# Side-chain changes in a nanobody directed at a bacterial DUF4402 protein

The target is a bacterial DUF4402 domain-containing protein, or one domain of it: MGSVIIALIQGGPASGVDLSIIETVALDFGAIIDDDGVVVLGLADAITADPAGIHVGGAVFTGQYTISGDPFAAFSLSIVGSTAAGLTIDTFTTSEGVPPLLSVALNGGGELDLRLGATLTIDSGVAAPGLDQLLSYVITIDYN

The starting binder is a 112-residue nanobody, numbered sequentially along its chain: EVQLVESGGGLVQAGGSLRLSCVASGINVEQSVLAWYRQPPGNERDWVATIASGKTFYADSVKGRFTVSRDNAKNTLYLQMNSLEPEDTATYYCWDMQLDIWGQGTLVTVSS

This is the structural model for those sequences.
């Protein structure tokens, strides 16, 4: 009997007094069977690569974040993934480019909407059927 | 710009070995999700192998015979193919799975 793994990603804390980040949509790989493989989640709520065929259904969500601060201010952004229980999330993409991002500007309202994609690697299945798996990563932002 | 350029294809007899190279520019192979695919004559592209997060994954048809590796200093992905069989005849492609960038391919012909 195959296992279904639903990935939920919580964003990390922001730095700086006026710079903040909130998660508006949690990144979610949908339903993944408990087999070795690699799955890539793109920037448009879709799995864009699944060579071993381990994604089997469920709703897929690109991560979405609103970054707020001083209008037009430039900031840097980096992302650090994690490995737990044979699951690795790393190799991120964003609507602003591939991290680390050295200089990204907030708009005239002091905001930037960020979409986040990632790569999930499964090495030796550890998820039980019906259990949610939580993947964590840390987003760090800082004024330039 | 991102480019992937395969090389090392050629004619080889069954039982032989061949090493393919995929030289990357515009990306860092160490921090990329890269795969080998092959397209046999008259058929669709088939997955061969993937390297991601320091781990390697293989299609069942090539396990034990093919090895994917990389040389980060040369920014190059390799596919070592041993115990080649006529059914391994195909054009072999390197693919960046994250950026959806393909190389132009290199032809491998395995004669019996």
């Amino acid at each position: 009997m195959g296992s279904v793994i639903i990935a939920l990603i919580q964003g990390g804390p922001a730095s700086g007094v006026d710079l903040s980040i909130i998660e508006t949509v949690a990144l979610d790989f949908g339903a993944i069977i408990d087999d070795d493989g690699v799955v890539v989640l793109g920037l448009a709520d879709a799995i864009t690569a699944d060579p071993a065929g381990i994604h089997v259904g469920g709703a897929v969500f690109t991560g979405q974040y609103t970054i707020s601060g001083d209008p037009f201010a430039a900031f840097s952004l980096s992302i650090v993934g994690s490995t737990a229980a044979g699951l690795t999330i790393d190799t991120f993409t964003t609507s602003e480019g591939v991290p680390p991002l050295l200089s990204v500007a907030l708009n005239g309202g002091g905001e930037l909407d960020l979409r986040l994609g990632a790569t999930l690697t499964i090495d030796s299945g550890v998820a039980a059927p019906g259990l949610d798996q939580l993947l964590s990563y840390v987003i760090t932002i800082d004024y330039n | 710009e991102v480019q992937l350029v395969e090389s090392g294809g050629g004619l080889v007899q069954a039982g032989g070995s061949l090493r393919l190279s995929c030289v990357a520019s515009g990306i860092n192979v160490e921090q990329s999700v890269l795969a080998w695919y092959r397209q046999p004559p008259g058929n669709e592209r088939d997955w061969v192998a993937t390297i991601a997060s320091g781990k390697t994954f293989y299609a069942d048809s090539v396990k034990g015979r093919f090895t994917v590796s990389r040389d980060n200093a040369k920014n190059t992905l390799y596919l070592q193919m041993n115990s080649l069989e006529p059914e391994d005849t195909a054009t072999y492609y390197c693919w960046d799975m994250q950026l959806d960038i393909w190389g132009q391919g290199t032809l491998v012909t395995v004669s019996s």

The site spans strands and adjoining loops of the target, where valines, threonines and other small residues are bordered by aspartates. The nanobody meets it with Val33 in CDR1, framework Trp47, and residues of CDR2 and CDR3. All structures and outcomes here are computed, and none has experimental support. Each variant is built on and compared with the working design, the best one up to that point.

## 1. Positions 57 and 97

With asparagine in place of Phe57 and leucine in place of Met97, one would expect much weaker binding than in the starting design. In that design, Phe57 in CDR2 covers target Asp36, Gly37, Val38 and Thr121, while Met97 in CDR3 lies against target Val38, Val40, Ala49 and Pro51. The variant has no reliable modelled position on the target, and the effects of the two mutations cannot be separated.

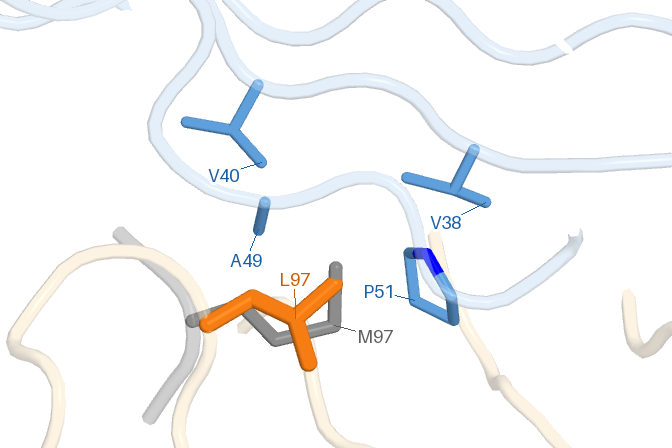
Leucine in place of Met97 near target Val38, Val40, Ala49 and Pro51, with the old side chain gray, the new one orange and target residues blue. These views use one predicted model apiece and draw its polar contacts as dashes; the discussion ignores those that don't recur across predictions.

## 2. Positions 57 and 99

With methionine in place of Phe57 and isoleucine in place of Leu99, the predicted association deteriorates sharply. No dependable complex emerges. Leu99 in CDR3 only grazes target Val98, which makes the exchange of a rigid ring for a flexible chain at 57 the likelier, though unproven, cause.

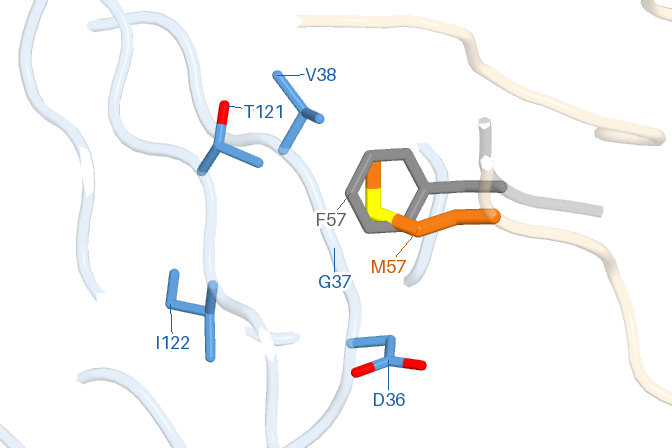
Methionine in place of Phe57, near target Asp36, Gly37, Val38 and Thr121.

## 3. Position 53

If aspartate is put in place of Ser53, binding is likely to be far poorer. This CDR2 serine forms a hydrogen bond with target Asp90. The variant's placement is uncertain, plausibly because a hydroxyl donor gives way to a negative charge facing another.

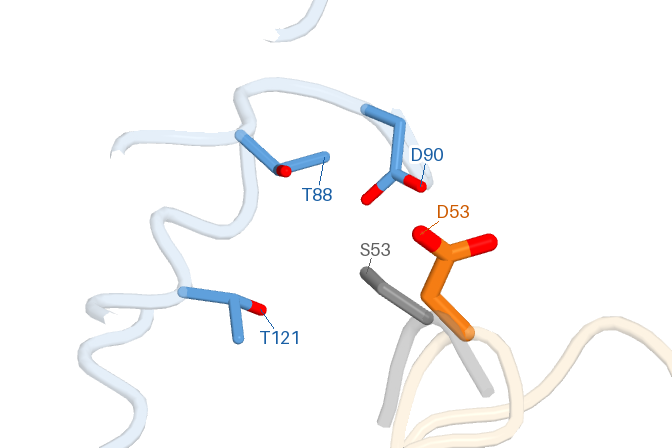
Aspartate in place of Ser53, near target Thr88, Asp90 and Thr121.

## 4. Position 95

The binder bearing tyrosine in place of Trp95 is predicted to bind better than the starting design. The CDR3 tryptophan rests against target Ala49, whereas the smaller tyrosine makes no consistent target contact. Binder Ala52 also loses target Val38, and Met97 loses target Val38 and Val40, so the contacts do not explain the gain. This variant becomes the working design.

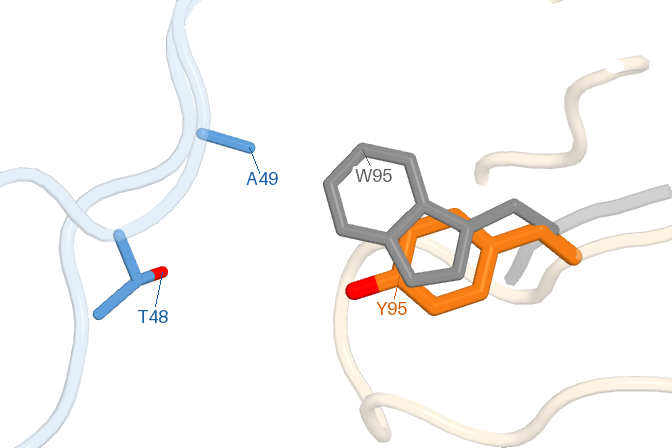
Tyrosine in place of Trp95, near target Thr48 and Ala49.

## 5. Position 57

With threonine in place of Phe57, one would expect much weaker binding than in the working design. Threonine still reaches target Asp36 and Gly37, but not Val38 or Thr121. Binder Lys55 gains contacts with target Thr121 and Asp123, and Met97 regains target Val40. These apparently do not offset a smaller, more polar side chain at 57.

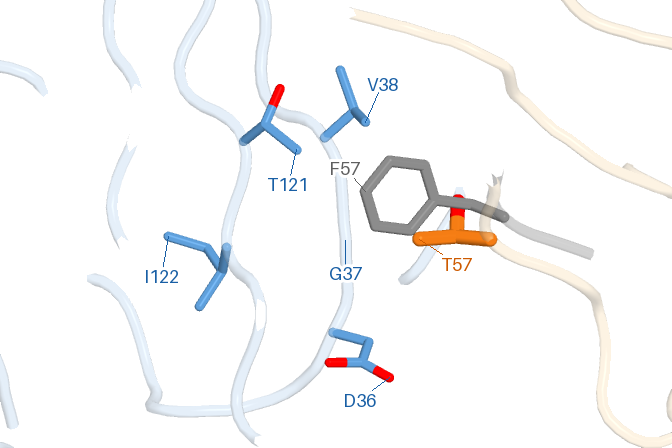
Threonine in place of Phe57, near target Asp36, Gly37, Val38 and Thr121.

## 6. Positions 33 and 50

With histidine in place of Val33 and leucine in place of Thr50, the modelled association worsens greatly. Histidine keeps the valine's contacts with target Thr91 and Thr119 and adds hydrogen bonds to Asp90 and Thr91. Leucine, in CDR2, keeps target Val38 and also reaches Pro51. The added contacts do not account for the loss; either larger side chain may crowd the interface.

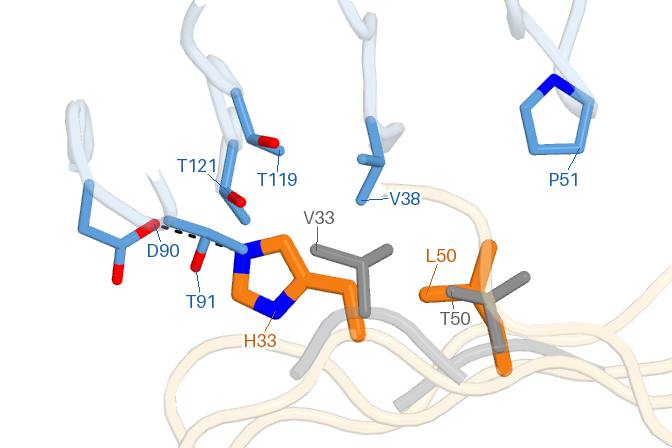
Histidine in place of Val33 and leucine in place of Thr50, near target Val38, Pro51, Asp90, Thr91 and Thr119.

## 7. Positions 53 and 57

If isoleucine is put in place of Ser53 and histidine in place of Phe57, binding is likely to be much poorer. The variant cannot be placed with confidence. Isoleucine lacks the hydroxyl with which serine, lying against target Thr88, bonds to Asp90, and histidine brings a more polar ring to target Gly37 and Val38. Either change could be responsible.

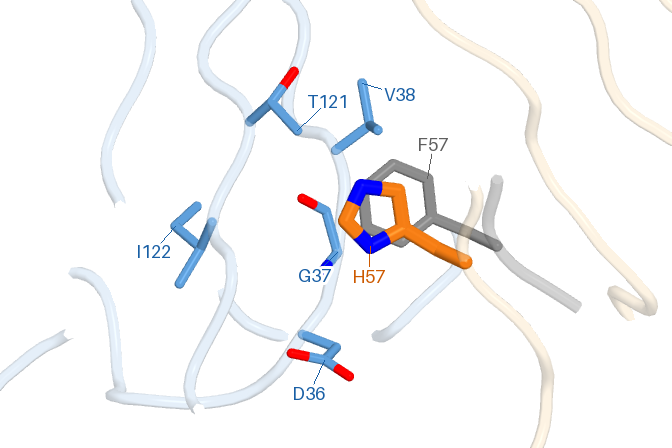
Histidine in place of Phe57, near target Asp36, Gly37, Val38 and Thr121.

## 8. Position 57

The binder bearing aspartate in place of Phe57 is predicted to bind far worse than the working design. The ring's broad contact shrinks to a faint touch on target Asp36, Gly37 and Ala52, although Met97 regains target Val40. A carboxylate probably suits neither the nonpolar surface nor the nearby charge of Asp36.

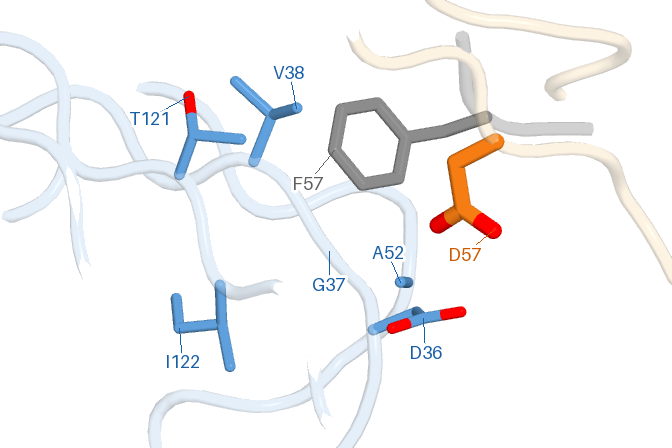
Aspartate in place of Phe57, near target Asp36, Gly37, Val38 and Ala52.

## 9. Position 52

With threonine in place of binder Ala52, one would expect much weaker binding. The CDR2 alanine only brushes target Val38 and Thr121. Threonine makes firmer contact with Val38, and Met97 regains target Val40, so the contacts leave the loss unexplained. There may be little room here for a branched side chain.

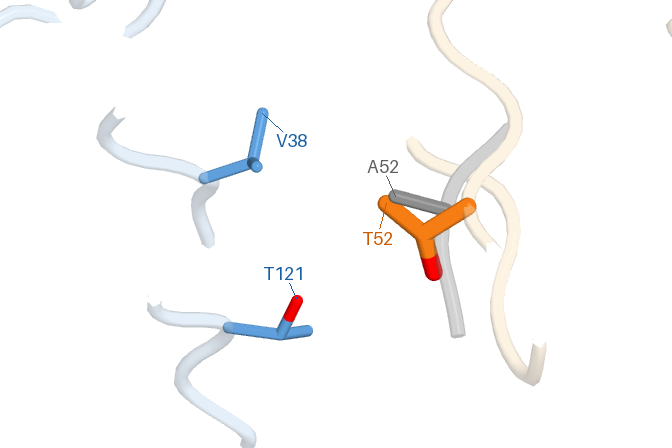
Threonine in place of binder Ala52, near target Val38 and Thr121.

## 10. Position 57

With asparagine alone in place of Phe57, the predicted association deteriorates sharply. As in variant 1, no reliable complex forms in the model, so this mutation suffices without the change at Met97. A polar amide seems a poor cover for target Gly37 and Val38.

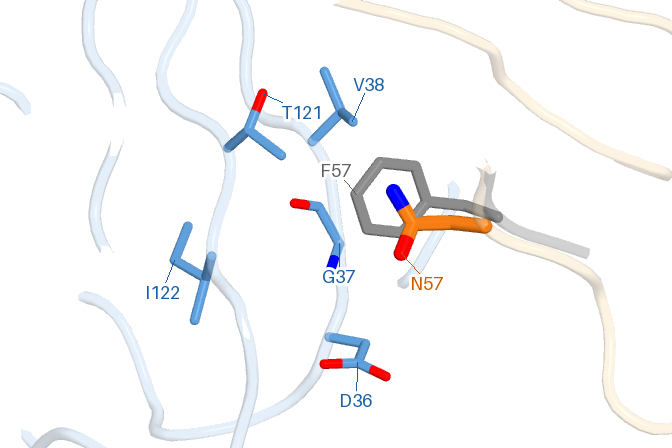
Asparagine in place of Phe57, near target Asp36, Gly37, Val38 and Thr121.

## 11. Position 98

If glutamate is put in place of Gln98, binding is likely to be far poorer. This CDR3 glutamine lies against target Thr91 and Thr93 and forms hydrogen bonds with Thr119 and the Thr91 backbone. Glutamate loses only the backbone bond and adds contact with target Val40. Partly burying a charge without a counter-charge may be the main cost.

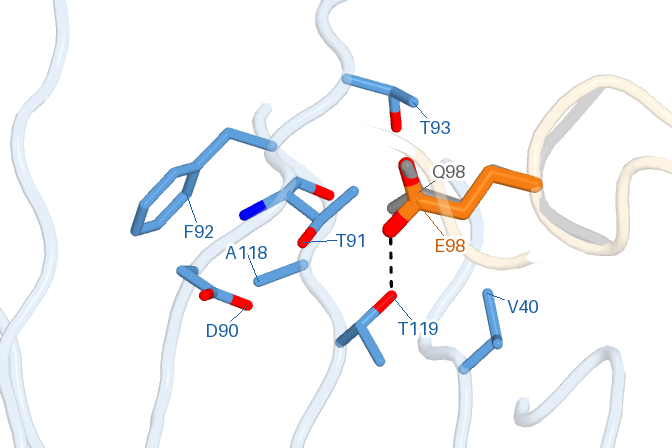
Glutamate in place of Gln98, near target Val40, Thr91, Thr93 and Thr119.

## 12. Position 98

The binder bearing lysine in place of Gln98 is predicted to bind much worse than the working design. Lysine still meets target Thr91 and Thr93 but forms neither hydrogen bond. Together with the glutamate variant, this suggests that the threonine-rich patch disfavors charge of either sign.

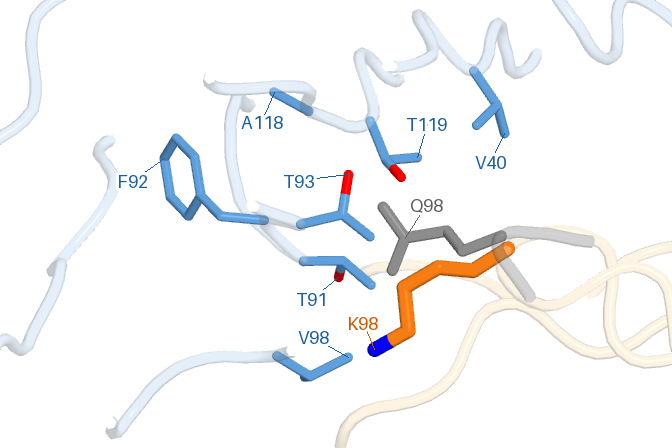
Lysine in place of Gln98, near target Thr91, Thr93 and Thr119.

## 13. Position 50

With tyrosine in place of Thr50, one would expect weaker binding. Tyrosine keeps target Val38 and extends to Pro51. Binder Ala52 gains target Val38 and Ser53 bonds to target Thr121, but Phe57 loses Val38. The bulky ring may shift how CDR2 sits, which would also fit the leucine in variant 6.

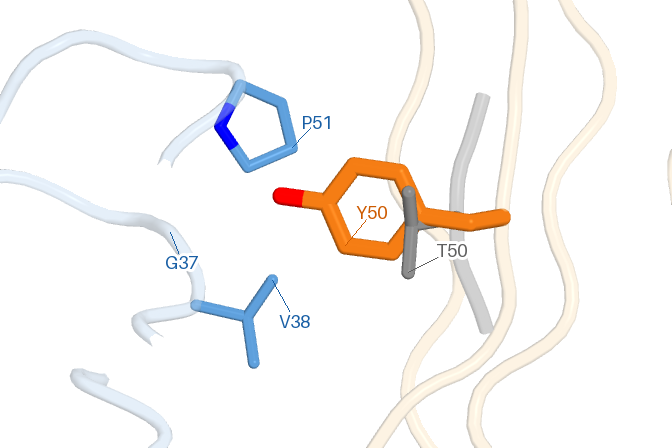
Tyrosine in place of Thr50, near target Gly37, Val38 and Pro51.

## 14. Position 33

With lysine in place of Val33, the modelled association worsens greatly. Valine sits against target Thr91 and Thr119, and the variant finds no dependable position. Like histidine in variant 6, lysine is larger and more polar, which suggests that this spot suits a compact, nonpolar residue.

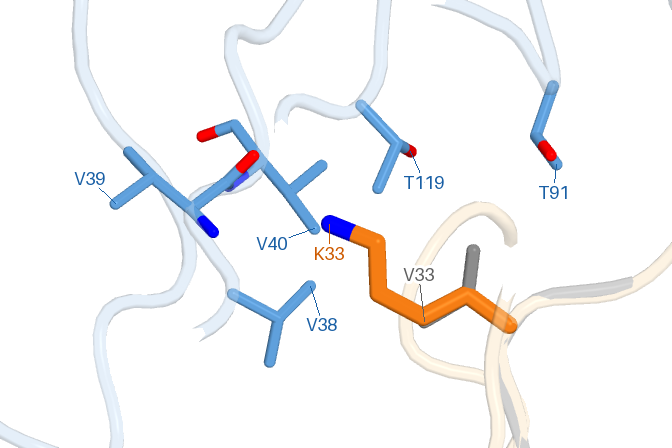
Lysine in place of Val33, with the variant laid onto the earlier design's pose, near target Val38, Val40, Thr91 and Thr119.

## 15. Position 98

If proline is put in place of Gln98, binding is likely to be better. Proline retains only the contact with target Thr91, giving up Thr93 and both hydrogen bonds. In CDR2, Ala52, Ser53 and Lys55 gain contacts with target Val38, Thr121 and Asp123, respectively. The glutamine's bonds thus appear dispensable, and an uncharged ring that stiffens CDR3 may help the binder seat. The mutation joins Tyr95 in the working design.

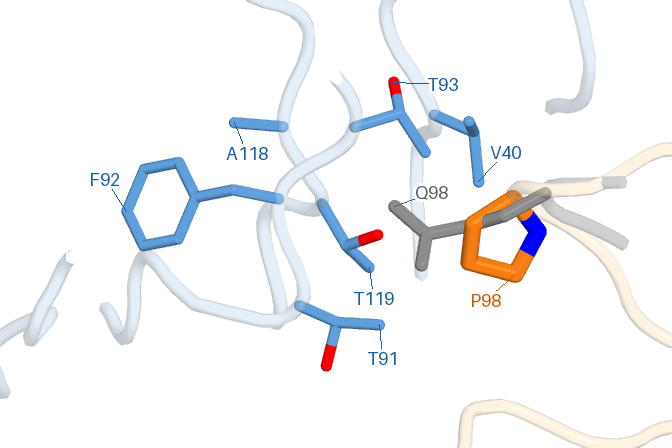
Proline in place of Gln98, near target Thr91, Thr93 and Thr119.

## 16. Positions 53 and 57

The binder bearing threonine in place of Ser53 and valine in place of Phe57 is predicted to bind better than the working design. Threonine preserves the hydrogen bond to target Asp90 and contacts Thr88 instead of Thr121. Valine keeps target Asp36 and Gly37 but loses Val38 and Thr121. Binder Lys55 gains a salt bridge with target Asp36, and Trp47 gains contact with target Ala52.

Valine makes the same contacts as threonine in variant 5, so polarity may matter more than size at 57. However, Thr53 and Pro98 are also present here, and neither new mutation can be credited alone. Both are carried forward.

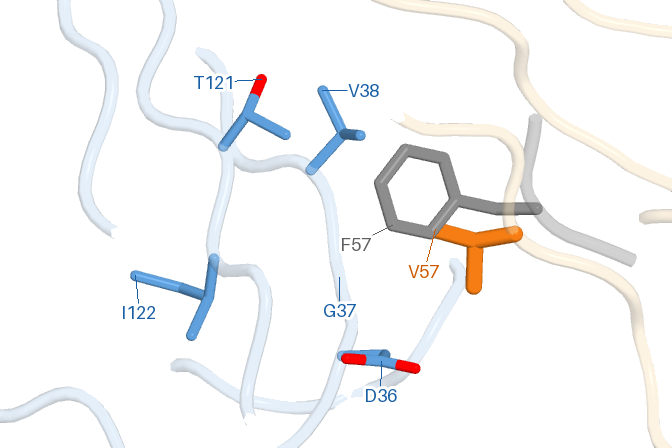
Valine in place of Phe57, near target Asp36, Gly37, Val38 and Thr121.

## The final design

Variant 16, carrying Thr53, Val57, Tyr95 and Pro98, is the best overall. Its interface is modelled with confidence, and it is predicted to bind far better than the starting design.

Its sequence is: EVQLVESGGGLVQAGGSLRLSCVASGINVEQSVLAWYRQPPGNERDWVATIATGKTVYADSVKGRFTVSRDNAKNTLYLQMNSLEPEDTATYYCYDMPLDIWGQGTLVTVSS

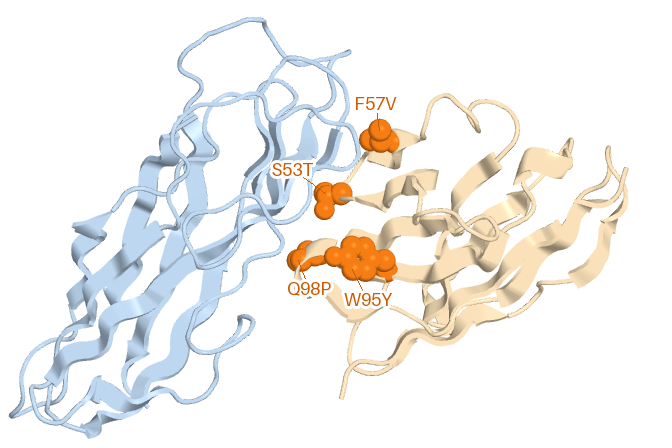
The whole final complex, with the target pale blue, the binder pale orange and side chains that differ from the start as orange spheres.

## What the target asks of a binder

The predictions favor nonpolar cover at the center of the site. Binder Met97 lies on target Val38, Val40 and Pro51, and Trp47 on target Pro51 and Ala52. Small side chains, Thr50 and Ala52, complete the cover of target Val38. Compact, uncharged residues suit the threonines, with Val33 against target Thr91 and Thr119 and Pro98 against Thr91. Tyrosine is favored over tryptophan at 95, despite making no lasting contact.

At the acidic edge, the favored arrangement has a small hydroxyl side chain at 53 bonding to target Asp90, and Lys55 forming salt bridges with target Asp36 and Asp123. Position 57, over target Asp36 and Gly37, does best with phenylalanine or, alongside Thr53 and Pro98, valine.

The predictions disfavor polar residues at 57, aspartate at 53, lysine at 33, either charge at 98, and added bulk at 50 or 52. Extra contacts and hydrogen bonds alone are a poor guide to predicted binding at this site.